Researcher: The target is 16S rRNA (guanine(966)-N(2))-methyltransferase RsmD from an unclassified Synechococcus.

Target sequence: MARAQRPLPGVKGSTAKGELRLSGGRRLKSPKGDGTRPTTGLVRQAVMNMLAPELHGCHWLDLCSGSGVMGCEAMLRGAMRVLAIEKNPGTAAICRENMAATATGLSPSPSHSVICADLRRWLGTGRPESDPGFDLVYFDPPYAAGLYAPGLDLLLRGQWLRDGALVICEHAIQAIPELPQGWQLRDQRRYGNSGLLLISPPGHCPGGTGSRQQQTDPPG

Starting minibinder: QKQLSEEEVEEELEERAEELRREGYTEEGIEAIMRYLSQFDLEGSTKAEIDYLIAQAKDRVSR

Backbone model:
Amino acid sequence: MARAQRPLPGVKGSTAKGELRLSGGRRLKSPKGDGTRPTTGLVRQAVMNMLAPELHGCHWLDLCSGSGVMGCEAMLRGAMRVLAIEKNPGTAAICRENMAATATGLSPSPSHSVICADLRRWLGTGRPESDPGFDLVYFDPPYAAGLYAPGLDLLLRGQWLRDGALVICEHAIQAIPELPQGWQLRDQRRYGNSGLLLISPPGHCPGGTGSRQQQTDPPG
Amino acid sequence: QKQLSEEEVEEELEERAEELRREGYTEEGIEAIMRYLSQFDLEGSTKAEIDYLIAQAKDRVSR
């Protein structure tokens, strides 16, 4: 699969001047500050390609969402719901604006919300019984914060994941996250200085027809 | 999906506390829910976002 080697027409990450664009060209607001590391257009396209069979109708959870660009990309591909968690209030406001603008242009319009919260506290409280949980989780914490293993543990303990759920971790290529016991690596990609891990929770069969694993039985 | 000002958040929380009383929650339970919410910066949130946090907290309190 060499598809990720060639940039797709019209798919770009941030420009050199900090401009952020979705697939299809819509401009998004970017958070201010040099400490922000936006996911590149190449990485975003790769994630959407890896998840393509699962995206339509999915419930998307966007952990450490930043601008919300990943949730917006998921909406464009049929996600029915996006919930984003972002600790910084100014960034959360930008995320709300970007997701609202993207959803308004879609029919039917997906539901979307942003919780401005510390990730560990919010996940640790657990999923409310009224929420059916999430099919796809994008997890892009600050690289040095040591949040990968604790966040994955809390996703399980808080019962956030539906049967067949998949998690994408974005990480610095030099610092591959250590997966807690029982999490299974399904796919792994590198794009410049970023790595992507596609993983599934302990004791699950793949719920969808993910990448190359077609022979697994359905969960259950 | 109106984003609420700080004053509008305060009004919303008072309204939600009254709703919780009508649903049968004790004053201790309501206080625990509101203490959970106080851990978040709610300015700019929508009512649906506040509802979500309340739902999380409701599952953790006795009625």

Modeller: All structures and binding outcomes here are computed predictions, not measurements.

Researcher: True or false: the binder mutations Y36→N + D59→A strengthen binding.

Modeller: False; predicted binding gets weaker. Binder Y36 rests against and hydrogen-bonds to target T125, while binder D59 meets target P128 and bonds to E129's backbone. Neither shorter replacement holds a contact, which apparently outweighs removing a negative charge near E129. The start remains the working design.

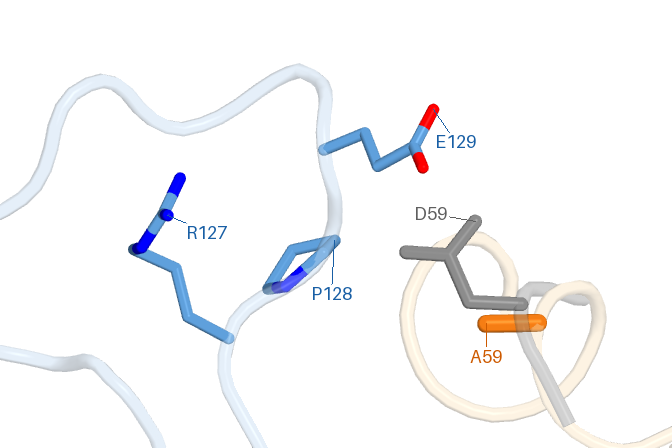
D59→A beside target P128 and E129, with the old side chain gray, the new one orange and the target's residues blue. The close-ups each come from a single predicted structure, whose polar contacts are dashed; a bond that most other predictions lack is treated as absent in the text.

Researcher: Comment on whether Q3→F + E19→R favours or disfavours binding.

Modeller: It favours predicted binding, and both mutations enter the working design. Binder loop residue 3 still lies against target R96, where a flat ring may suit arginine better. Binder S45 also gains a hydrogen bond to R96. Position 19, in the first helix, stays off the target, though neither mutation can take sole credit.

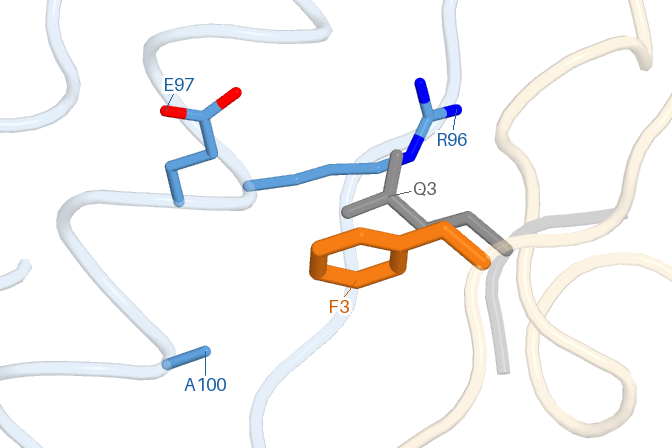
Q3→F with target R96, E97 and A100.

Researcher: Is S45→Y + Q56→I bad news for binding?

Modeller: No, the prediction is about neutral, so the working design stays. Isoleucine still touches target W122 and P128 but cannot make glutamine's hydrogen bonds to W122 and G126, and binder Y36 loses target T125. Binder Y45 may compensate, trading a hydrogen bond with target R96 for packing there and a bond to C116's backbone.

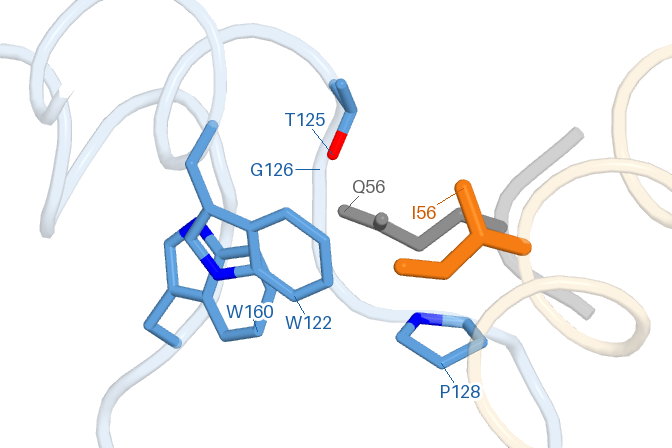
Q56→I with target W122, G126 and P128.

Researcher: Does D41→N + Q56→F weaken the interaction?

Modeller: Yes, the modelled interaction weakens sharply, with no reliable placement of the binder. Beforehand, its D41 touches target P89, and its Q56 sits among target W122, T125 and P128. A rigid phenyl ring may fit there less readily than isoleucine, but that is conjecture.

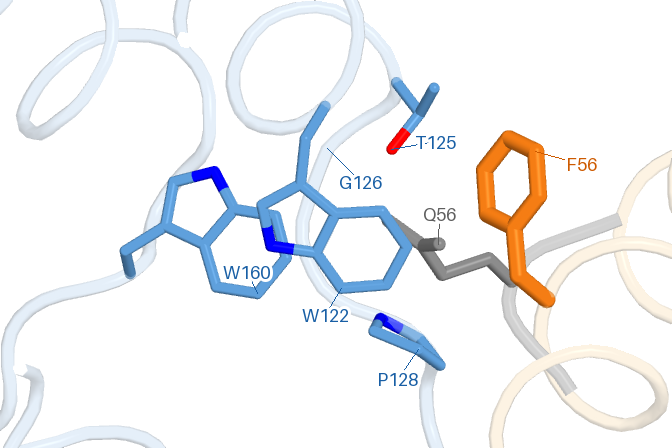
Q56→F with target W122, T125 and P128.

Researcher: Does Q39→Y + E49→N compromise binding relative to the working design?

Modeller: Yes, predicted binding is badly compromised, and the new contacts are too uncertain to read. Binder Q39 normally touches target R121. E49, in the binder's third helix, lies along target S113 to I115, bonds to V114's backbone and forms a salt bridge with R96. Short, neutral asparagine cannot supply that bridge, a plausible cause.

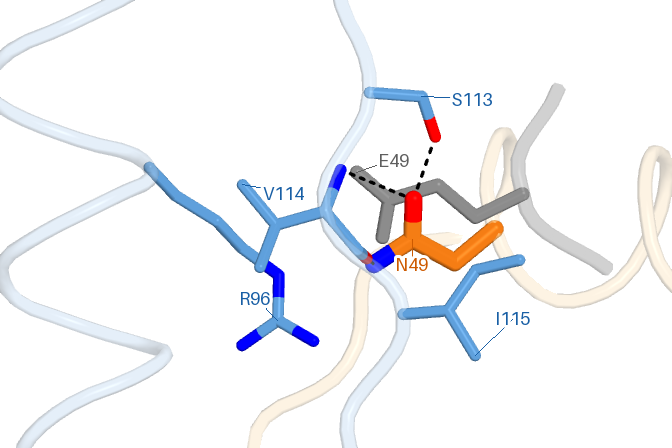
E49→N with target R96 and S113 to I115.

Researcher: Would S45→E + E49→D make the binder better?

Modeller: Probably not; the prediction looks far worse and offers no trustworthy bound arrangement. Both original residues engage target R96. Aspartate keeps the charge but is one carbon shorter, so reach may matter, although the added glutamate could also interfere.

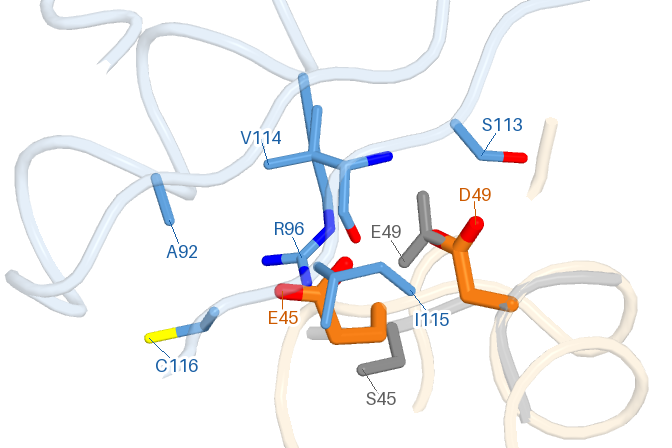
S45→E + E49→D, laid onto the earlier design's pose, with target R96 and S113 to C116.

Researcher: True or false: A48→S + L53→Y strengthens binding.

Modeller: False; computed binding gets much weaker. Binder position 48 only grazes target S113 either way. Tyrosine keeps leucine's contact with target I115 and adds a bond to C116's backbone, but binder F40 and E49 lose I115, and binder S45 loses its bond to target R96. The larger ring probably crowds its neighbours.

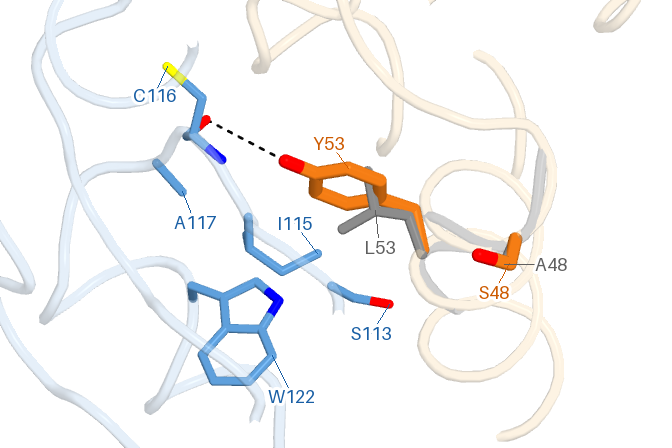
A48→S + L53→Y with target S113, I115 and C116.

Researcher: Does F3→W + Y36→R favour or disfavour binding?

Modeller: It disfavours predicted binding. Tryptophan reaches target E97 as well as R96, but arginine gives up tyrosine's hold on target T125. Binder S45 loses its bond to R96, binder E49 its packing there, and binder F40 its contact with target I115. The wider ring's extra contact seems insufficient compensation.

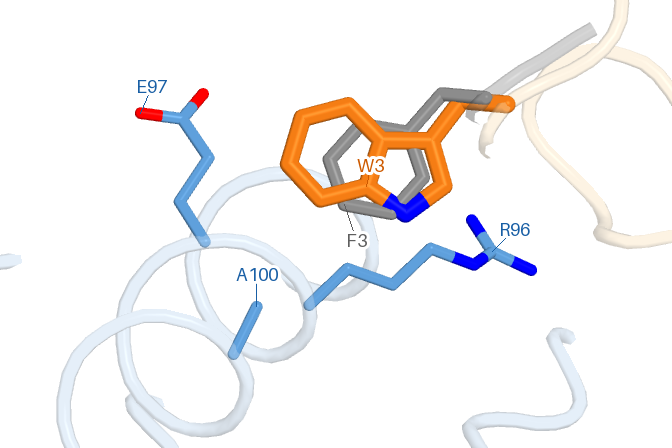
F3→W with target R96, E97 and A100.

Researcher: Real talk, is E10→K + R35→E bad news for binding?

Modeller: No, good news: predicted binding rises, and both mutations join the working design. These positions, in the binder's first and second helices, have no lasting target contact before or after. The contacts don't explain the gain.

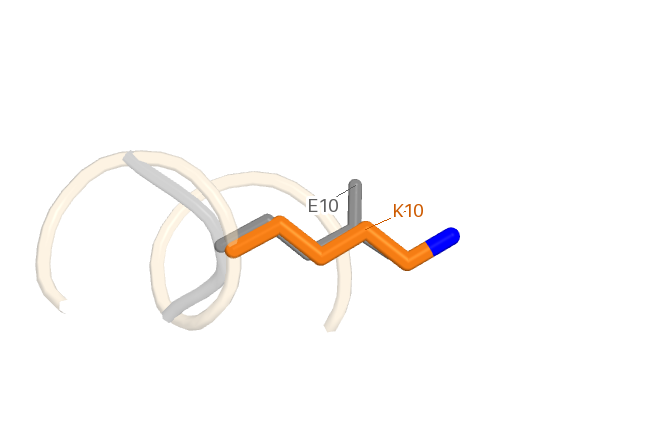
E10→K, with no target residue close enough to draw.

Researcher: Does F40→H + G44→A weaken the interaction?

Modeller: Yes, it is predicted to weaken it. Binder loop residue F40 covers a hydrophobic patch of target I115, A117 and W122, whereas the more polar histidine keeps only A117. Binder G44's backbone bonds to target R96, which alanine merely brushes. Either loss could matter, and binder Y36 also loses its bond to target T125.

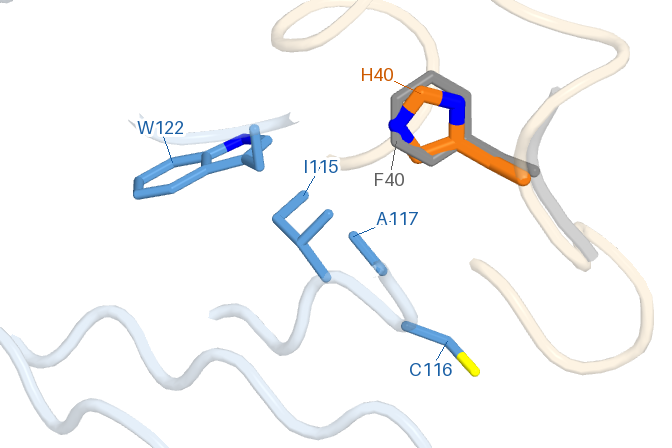
F40→H with target I115, A117 and W122.

Researcher: Does F40→W + Q56→S compromise binding relative to the working design?

Modeller: Yes, it compromises modelled binding. Tryptophan keeps target A117 and W122 but leaves I115 for R121 and T125, while binder Y36 loses T125. Serine seems too short to reproduce glutamine's bonds to target W122 and G126. The blame could lie with either mutation or both.

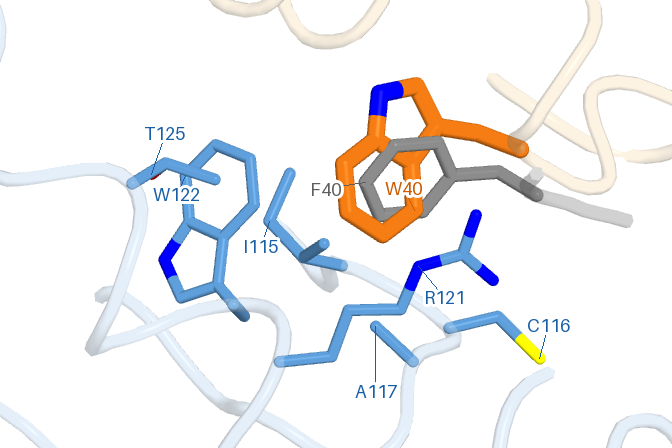
F40→W with target I115, R121, W122 and T125.

Researcher: Would Q1→Y + E49→K make the binder better?

Modeller: Probably not; predicted binding looks far worse, with no dependable docking position. Binder Q1 has no stable contact to lose. Lysine, however, puts a positive charge where glutamate pairs with target R96, so repulsion is a reasonable inference.

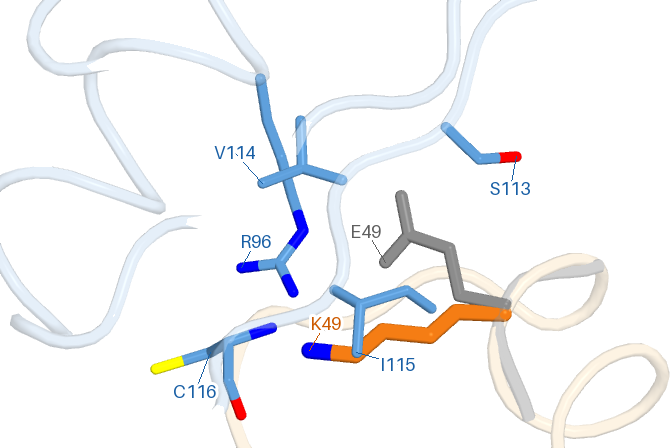
E49→K, laid onto the earlier design's pose, with target R96 and S113 to C116.

Researcher: True or false: Q1→M + E49→D strengthens binding.

Modeller: False; predicted binding falls steeply. Methionine gains a contact with target H112. Aspartate retains the salt bridge to target R96 and bonds to S113, but loses glutamate's packing along the strand and its bond to V114's backbone. This suggests that charge alone is not enough.

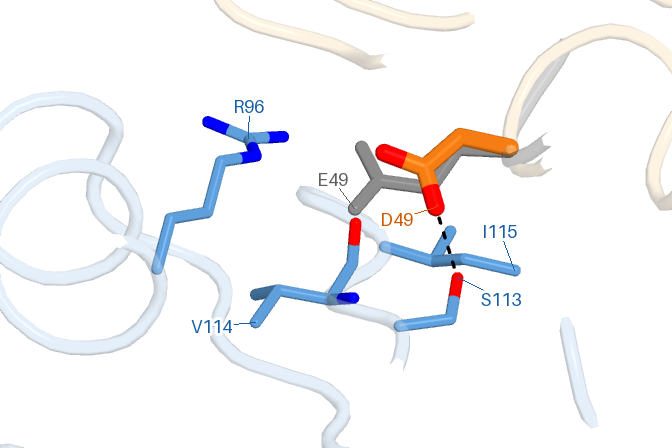
E49→D with target R96, S113, V114 and I115.

Researcher: Comment on whether Q39→S + Y52→M favours or disfavours binding.

Modeller: It disfavours computed binding, even though serine forms hydrogen bonds with target R121, which glutamine only touches. Y52, in the binder's third helix, nestles among target L83, W122, P128 and W160 and hydrogen-bonds to D131. Methionine reaches only L83 and S113, so losing the ring and hydroxyl is the likelier cause.

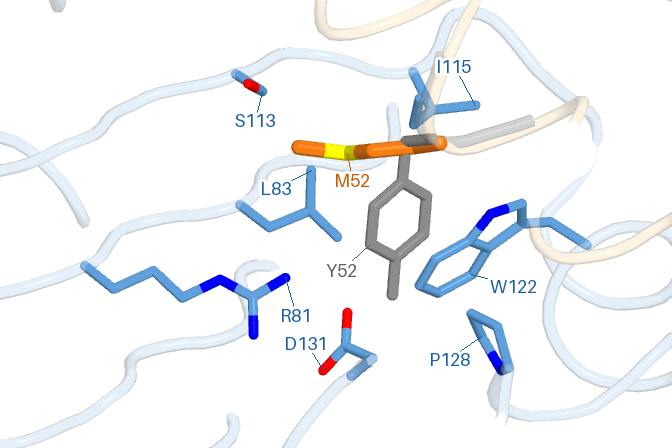
Y52→M with target L83, W122, P128 and D131.

Researcher: Is D41→M + L53→V bad news for binding?

Modeller: Yes, predicted binding suffers. Methionine keeps target P89 and adds C116, valine still meets target I115, and binder Q39 gains a bond to target R121. These contacts don't account for the decline.

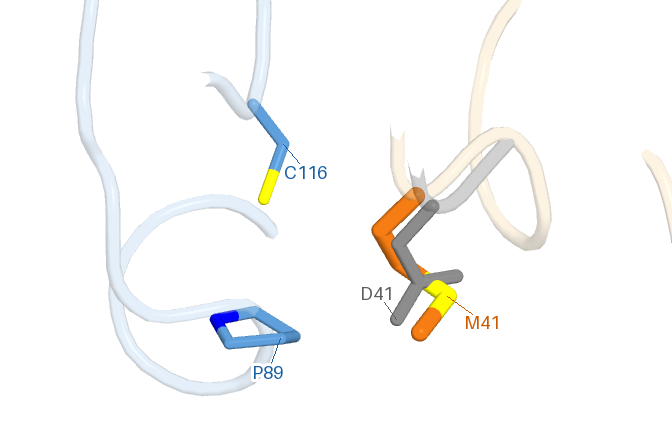
D41→M with target P89 and C116.

Researcher: Which design comes out best?

Modeller: The working design carrying Q3→F + E10→K + E19→R + R35→E. It is predicted to bind far better than the start, with a confidently modelled interface.

Final sequence: QKFLSEEEVKEELEERAERLRREGYTEEGIEAIMEYLSQFDLEGSTKAEIDYLIAQAKDRVSR

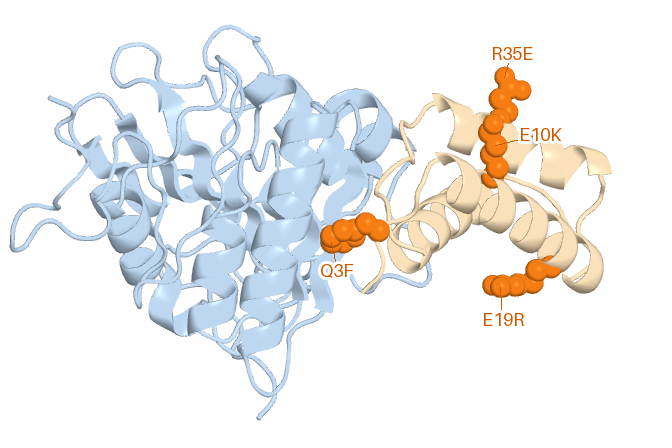
The final complex, with the target pale blue, the binder pale orange and side chains that differ from the start as orange spheres.

Researcher: What does this target want from a binder?

Modeller: The predictions favour an interface built on the binder's third helix: glutamate at 49 to reach both target R96 and V114's backbone, tyrosine at 52 beside target W122 and D131, and leucine at 53 against target I115. Glutamine suits 56, although isoleucine is tolerated alongside S45→Y. Elsewhere, they favour phenylalanine at 40 on the hydrophobic patch, tyrosine at 36 against target T125, and possibly phenylalanine at 3 against target R96.

They argue against shortening, neutralising or reversing the charge of binder E49, placing aromatic rings at 53 or 56, removing those at 36 or 52, and making 40 larger or more polar. Because every variant pairs two mutations, each of these preferences remains an inference.